A minibinder against an HTH IS408-type domain

A tryptophan presents its broad indole ring from a helix of the target, an HTH IS408-type domain-containing protein from Candidatus Kentron sp. TUN. Alanines and a threonine follow it along that helix, and charged side chains lie nearby. All structures and binding outcomes described here are computed, and none comes from an experiment.

Target sequence: MQKIYEILRLEHEAKLSHGNIAKALGVSKGAVTKYVGLAQDRRIGWPLPEGQDDETLARLLLPSRKPVVGKVEPDYFWIHTELKRKGVTIQLLWAEYTATHGAAAYQYSRFCELYRHWRQ

Starting binder sequence: QSAAEVERDIRRLFRAAAPYMEAEERRRIRAIIRAGRFSPRNRRQFRRYLAERLRELRREAAQ

Structure prediction before any mutation:
Amino acid sequence: MQKIYEILRLEHEAKLSHGNIAKALGVSKGAVTKYVGLAQDRRIGWPLPEGQDDETLARLLLPSRKPVVGKVEPDYFWIHTELKRKGVTIQLLWAEYTATHGAAAYQYSRFCELYRHWRQ
Amino acid sequence: QSAAEVERDIRRLFRAAAPYMEAEERRRIRAIIRAGRFSPRNRRQFRRYLAERLRELRREAAQ
């Protein structure tokens, strides 16, 4: 559970130290400092637009995982579409991707992580 | 364990599993094996996948 919204709210709306924000929310002081710093770096204004949640804020503030040099990024739309077909599993699609790209293929766990992230 | 040994295992597992597979699955796996461009780690992962798939298919056929 991320408490990014509440961290930012207490920073902007209360004059609490990062340590006191951490105590109030049950998170580490390092996490408080990180998210406040990221929001400042990204120039996130306060108050936030309606409908902002921790998932949306995480996408705005946290860096995406960067592709590793020498690896081919999976075709996420293809994966998503193929998974709807009878008998098609993500393991089968990973095997096809791997057979095509050889040493440039991500290992299975990373392939799945990348697809999951894209799908969110 | 050598790349040749893992590749031999993969072919053996596919031959054992193929009669139980739907036609589309069989075609896709055969194409994967023929293309065969695996890193050592991914080759071992694919062998593990086929071993598990064979067990699954046999279990379903026994019901």

The 63-residue binder meets the target with its second and third helices and the loop between them. Each variant is made from the reference, the best design so far, and is compared with it. The starting design is the first reference.

The first variant is p.Arg37Met/p.Gln45Ile/p.Tyr49Arg. Binder Arg37, in the loop, hydrogen-bonds to the target backbone at Thr100 and Gly102. On the third helix, Gln45 rests against target Trp94 and Tyr108, and Tyr49 against target Gln91. The variant underperforms badly in silico. It has no reliably modelled placement, and the loss cannot be assigned to any one edit.

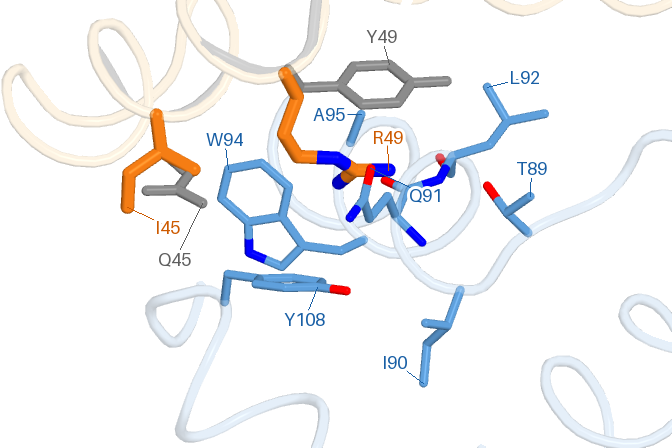
Edits p.Gln45Ile/p.Tyr49Arg are overlaid on the reference near target Gln91, Trp94 and Tyr108, with old side chains gray, new ones orange and target residues blue. These views use one predicted model apiece and draw its polar contacts as dashes; the discussion ignores those that don't recur across predictions.

In p.Arg28Tyr, the edited residue is a second-helix arginine that forms salt bridges with target Glu82 and Glu96, lies against Leu92 and sits near the like-charged Arg85. In silico this variant underperforms by a wide margin, and its position is uncertain. A neutral ring presumably cannot replace a cation shared by two carboxylates.

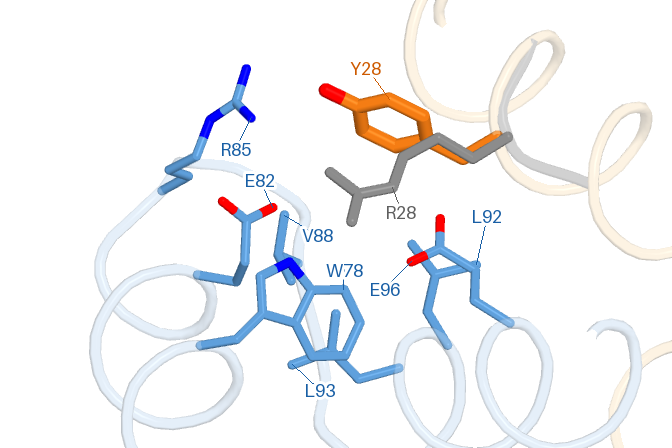
Edit p.Arg28Tyr is overlaid on the reference among target Glu82, Arg85, Leu92 and Glu96.

Variant p.Arg37Ile changes only the loop arginine that bonds to the backbone of target Thr100 and Gly102. It underperforms in silico. No dependable contacts emerge, but a branched hydrocarbon may be a poor neighbor for polar backbone groups.

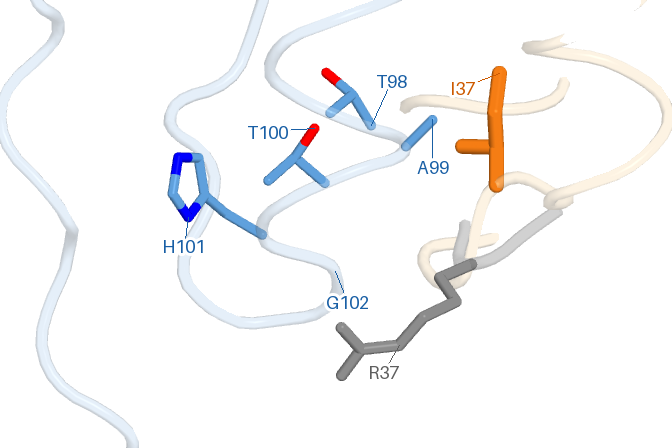
Edit p.Arg37Ile is shown beside target Thr98 through Gly102.

Binder Ile32, on the second helix, sits against target Ala95, Glu96 and Ala99. Variant p.Ile32Phe underperforms in silico and leaves the arrangement of the complex unclear. Alanines let helices approach closely, so the ring is probably too bulky for the gap.

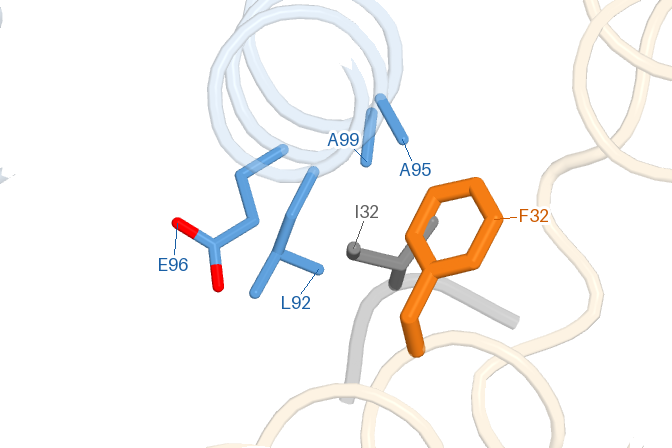
Edit p.Ile32Phe faces target Ala95, Glu96 and Ala99.

The pair p.Arg28Asn/p.Phe38Val replaces the arginine that bridges target Glu82 and Glu96 and a loop phenylalanine that touches target Thr98. The result strongly underperforms in silico, with no trustworthy docking. Loss of the salt bridges is a plausible cause, though the valine may contribute.

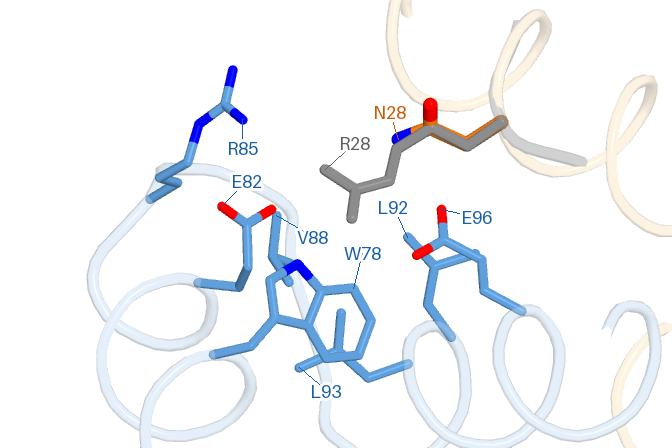
Edit p.Arg28Asn is superimposed on the reference near target Glu82 and Glu96.

Variant p.Glu24Asp/p.Arg28Tyr/p.Tyr49Ser shortens the second-helix glutamate paired with target Arg85, replaces the bridging arginine and removes the ring beside target Gln91. It underperforms heavily in silico and cannot be placed with confidence. The edit at position 28 is very damaging alone, so little can be learned about the other two.

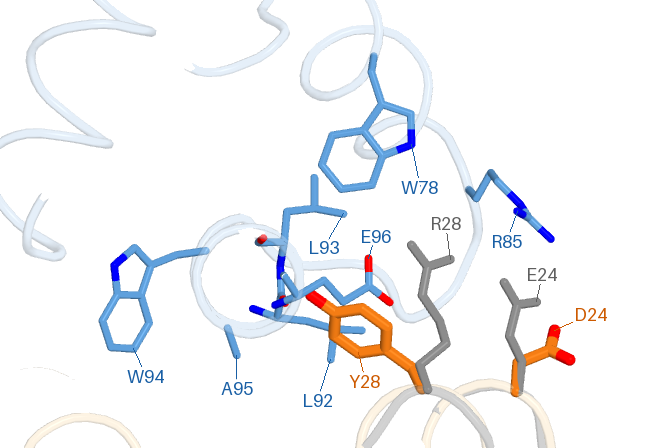
Edits p.Glu24Asp/p.Arg28Tyr are overlaid on the reference near target Arg85, Leu92 and Glu96.

Taken alone, p.Arg37Met puts a flexible, uncharged chain in place of the arginine bonded to target Thr100 and Gly102. The variant underperforms markedly in silico, and its contacts are unresolved. Since methionine is unbranched, hydrophobicity seems a likelier liability here than branching.

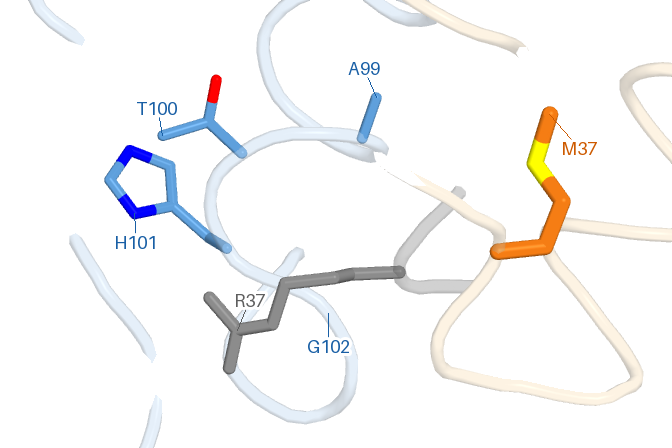
Edit p.Arg37Met is superimposed on the reference beside target Ala99 through Gly102.

In p.Glu22Asn/p.Ile32Val, one edit affects a binder loop glutamate with no persistent target contact, and the other trims the isoleucine facing target Ala95, Glu96 and Ala99. This variant greatly outperforms the start in silico and becomes the reference. Val32 keeps the same partners, while binder Phe46 gains contact with target Trp94. The smaller side chain may let the helices settle together, although neither edit is tested alone.

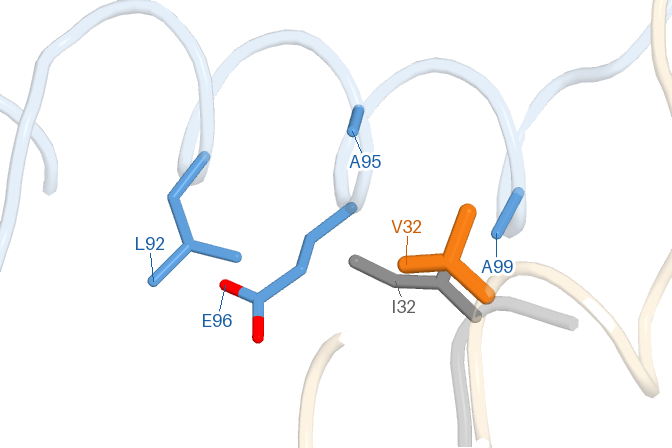
Edit p.Ile32Val is shown with target Leu92, Ala95, Glu96 and Ala99.

Binder Arg41, on the third helix, lies against target Gln107 and hydrogen-bonds to it. With p.Arg41Trp, the design underperforms in silico. Tryptophan retains both interactions, so the contacts do not explain the decline.

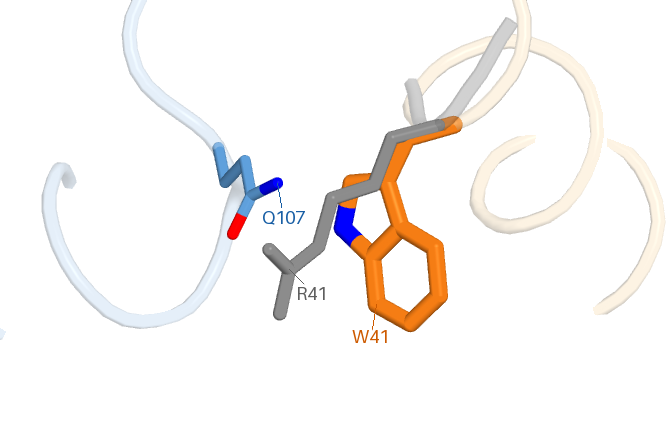
Edit p.Arg41Trp appears next to target Gln107.

Variant p.Arg37Gly removes the loop side chain, which in the current reference leans on target Ala99. It roughly matches the reference in silico and is not kept. Glycine only grazes target Thr98, Gly102 and Ala103, suggesting that the arginine is dispensable in this background.

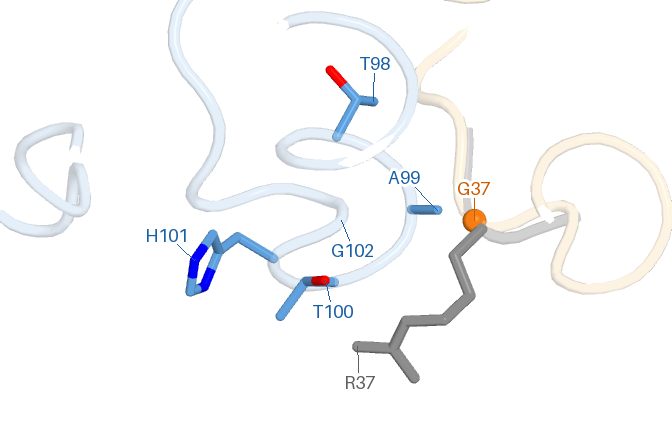
Edit p.Arg37Gly lies alongside target Thr98 through Gly102.

Edit p.Tyr49His exchanges the third-helix ring that touches target Gln91 for a smaller one. In silico the variant outperforms the reference by a large margin, and it is carried forward. His49 reaches target Trp94 and Tyr108 as well as Gln91, so the compact imidazole probably fits this partly aromatic, partly polar patch better. Elsewhere, binder Phe46 and Arg41 give up their packing against target Trp94 and Gln107, respectively, and binder Glu24 approaches the like-charged target Glu82.

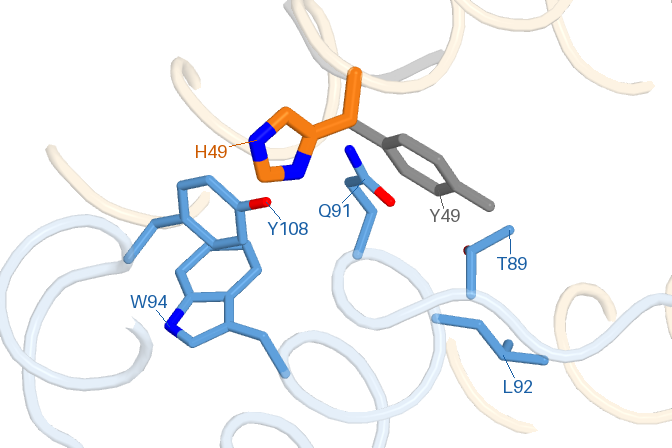
Edit p.Tyr49His is shown among target Gln91, Trp94 and Tyr108.

Variant p.Glu24Ala/p.Asn42Glu alters the salt-bridge partner of target Arg85 and a third-helix asparagine lying on target Trp94 and Thr98. It underperforms severely in silico. Ala24 makes no lasting contact, and Glu42 keeps only Trp94. Either the lost ion pair or a new charge beside the indole could be responsible.

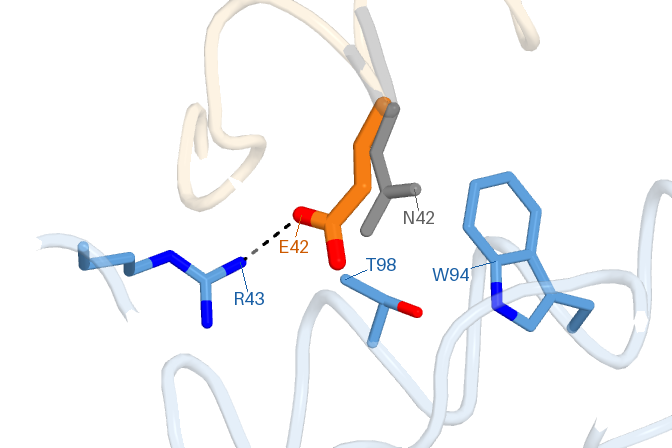
Edit p.Asn42Glu appears near target Trp94 and Thr98, with the reference overlaid on the variant.

Binder Gln45 touches target Trp94 and Tyr108, and p.Gln45Leu makes it nonpolar. The variant falls far behind, underperforming in silico. Leucine keeps only the contact with Trp94. The longer, amide-tipped glutamine may suit the edges of these rings better.

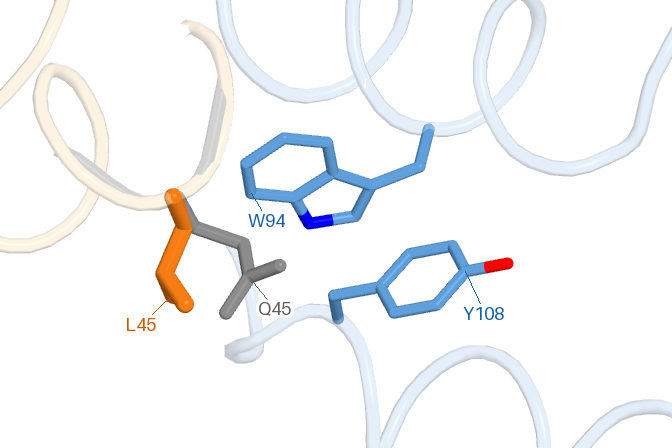
Edit p.Gln45Leu faces target Trp94 and Tyr108.

Edit p.Arg37Gly recurs in the His49 background, where the arginine still rests on target Ala99. The two designs are about level in silico, and the reference stands. Glycine brushes target Thr98, Ala99 and Gly102. Binder Gln45 also loses target Tyr108, which suggests that losing this contact does not by itself explain the leucine result.

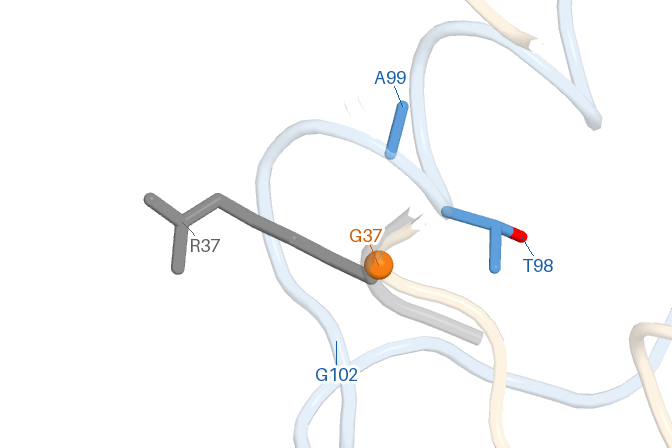
Edit p.Arg37Gly is shown with target Thr98, Ala99 and Gly102.

Variant p.Ile29Thr changes a second-helix isoleucine that by now only skims target Leu92. It outperforms in silico and becomes the reference. Threonine touches Leu92 just as lightly, but binder Asn22 gains a hydrogen bond to the backbone of target Lys86, and binder Arg41 again lies against Gln107. The benefit may come indirectly, through a small shift in seating.

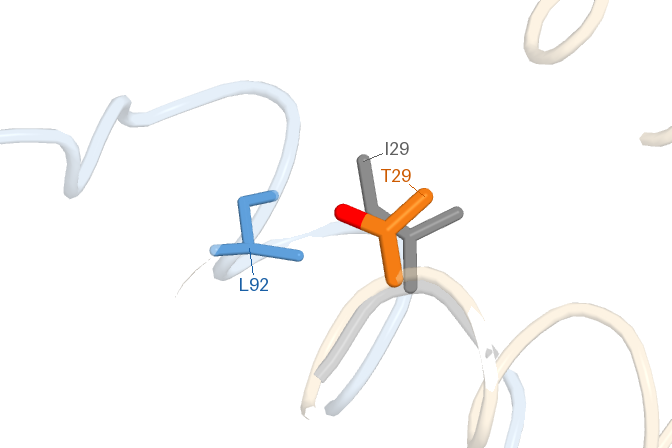
Edit p.Ile29Thr sits beside target Leu92.

In p.Arg28Lys/p.Arg37Trp, the first arginine bridges target Glu82 and Glu96, while the second now touches target Ala99 and Gly102 and bonds to the Thr100 backbone. The variant underperforms sharply in silico and yields no credible geometry. Lysine may lack the reach of a guanidinium group, or tryptophan may be another unsuitable hydrophobe in the loop; the two effects cannot be separated.

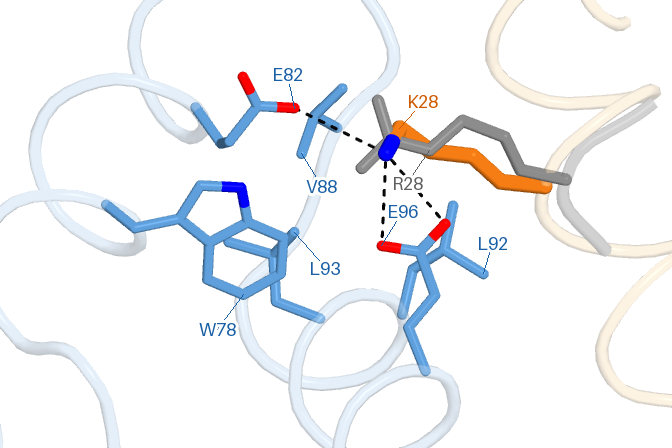
Edit p.Arg28Lys is shown near target Glu82, Leu92 and Glu96.

Variant p.Ala3Asp/p.Arg37Gly/p.Phe38Gln changes a first-helix alanine with no regular target contact, the same loop arginine and the phenylalanine on target Thr98. It outperforms in silico, and all three edits are kept. Gln38 hydrogen-bonds to Thr98 and nestles against it and Ala99. Asp3 finds no partner, Gly37 makes only glancing contact, and binder Gln45 loses target Tyr108. The new hydrogen bond could explain the gain, but no variant isolates it.

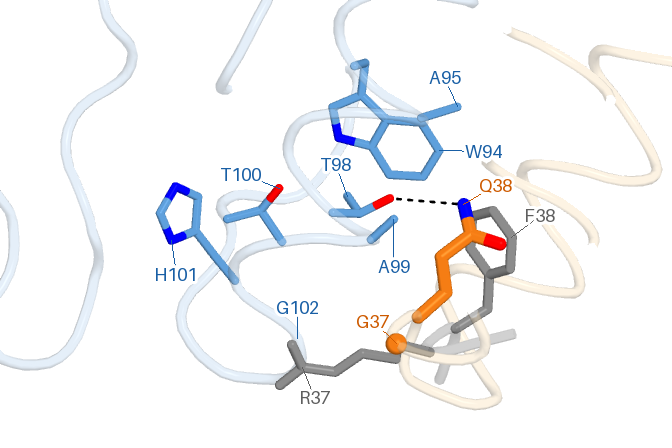
Edits p.Arg37Gly/p.Phe38Gln lie near target Thr98, Ala99 and Gly102.

Edit p.Arg28Val puts a short hydrocarbon in place of the arginine that spans target Glu82 and Glu96 and lies on Leu92. In silico the variant underperforms drastically, with no well-defined placement. As with tyrosine, the likely cause is that both carboxylates lose their partner.

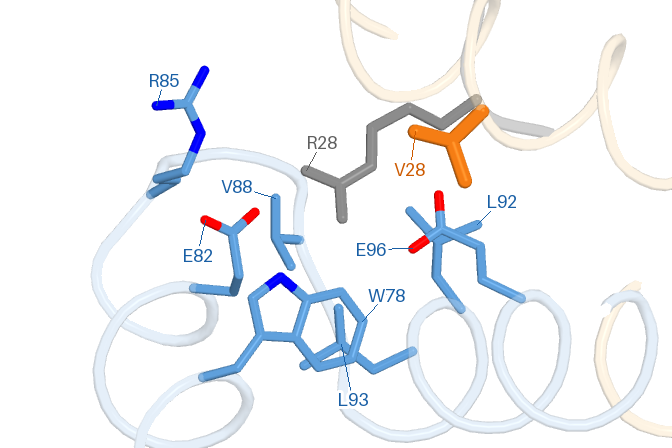
Edit p.Arg28Val is overlaid on the reference among target Glu82, Leu92 and Glu96.

The best design overall is p.Ala3Asp/p.Glu22Asn/p.Ile29Thr/p.Ile32Val/p.Arg37Gly/p.Phe38Gln/p.Tyr49His. It far outperforms the start in silico, and its interface is predicted with confidence.

Final binder sequence: QSDAEVERDIRRLFRAAAPYMNAEERRRTRAVIRAGGQSPRNRRQFRRHLAERLRELRREAAQ

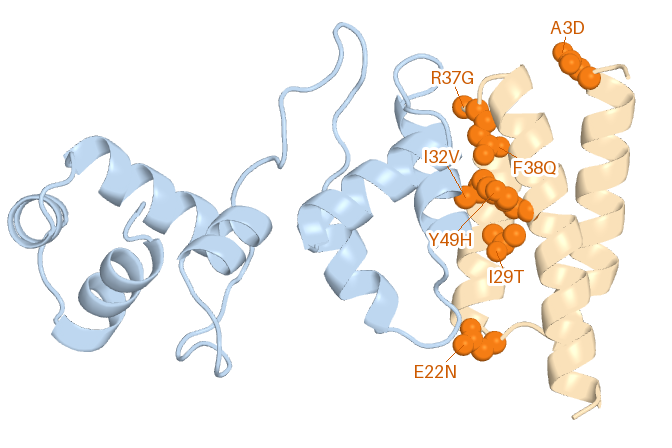
The final complex shows the target in pale blue and the binder in pale orange, with side chains that differ from the start as orange spheres.

The predictions favor a binder that pairs charges at one end of the site and fits closely around target Trp94 at the other. At the charged end, binder Arg28 bridges target Glu82 and Glu96, and every variant lacking it fares far worse. Binder Glu24 pairs with target Arg85, and Asn22 bonds to the target backbone at Lys86, though neither is tested alone. Opposite target Ala95, the models favor a small aliphatic residue such as valine at binder position 32 and disfavor phenylalanine.

Around target Trp94, the favored binder side chains are polar: histidine at 49, glutamine rather than leucine at 45 and, on less direct evidence, asparagine at 42 and glutamine at 38 beside target Thr98. At the binder's margins, the predictions prefer threonine to isoleucine at 29, arginine to tryptophan at 41, and glycine or arginine to a hydrophobic residue at 37. The changes to avoid are those that break the modelled salt bridges or add hydrophobic bulk at these positions.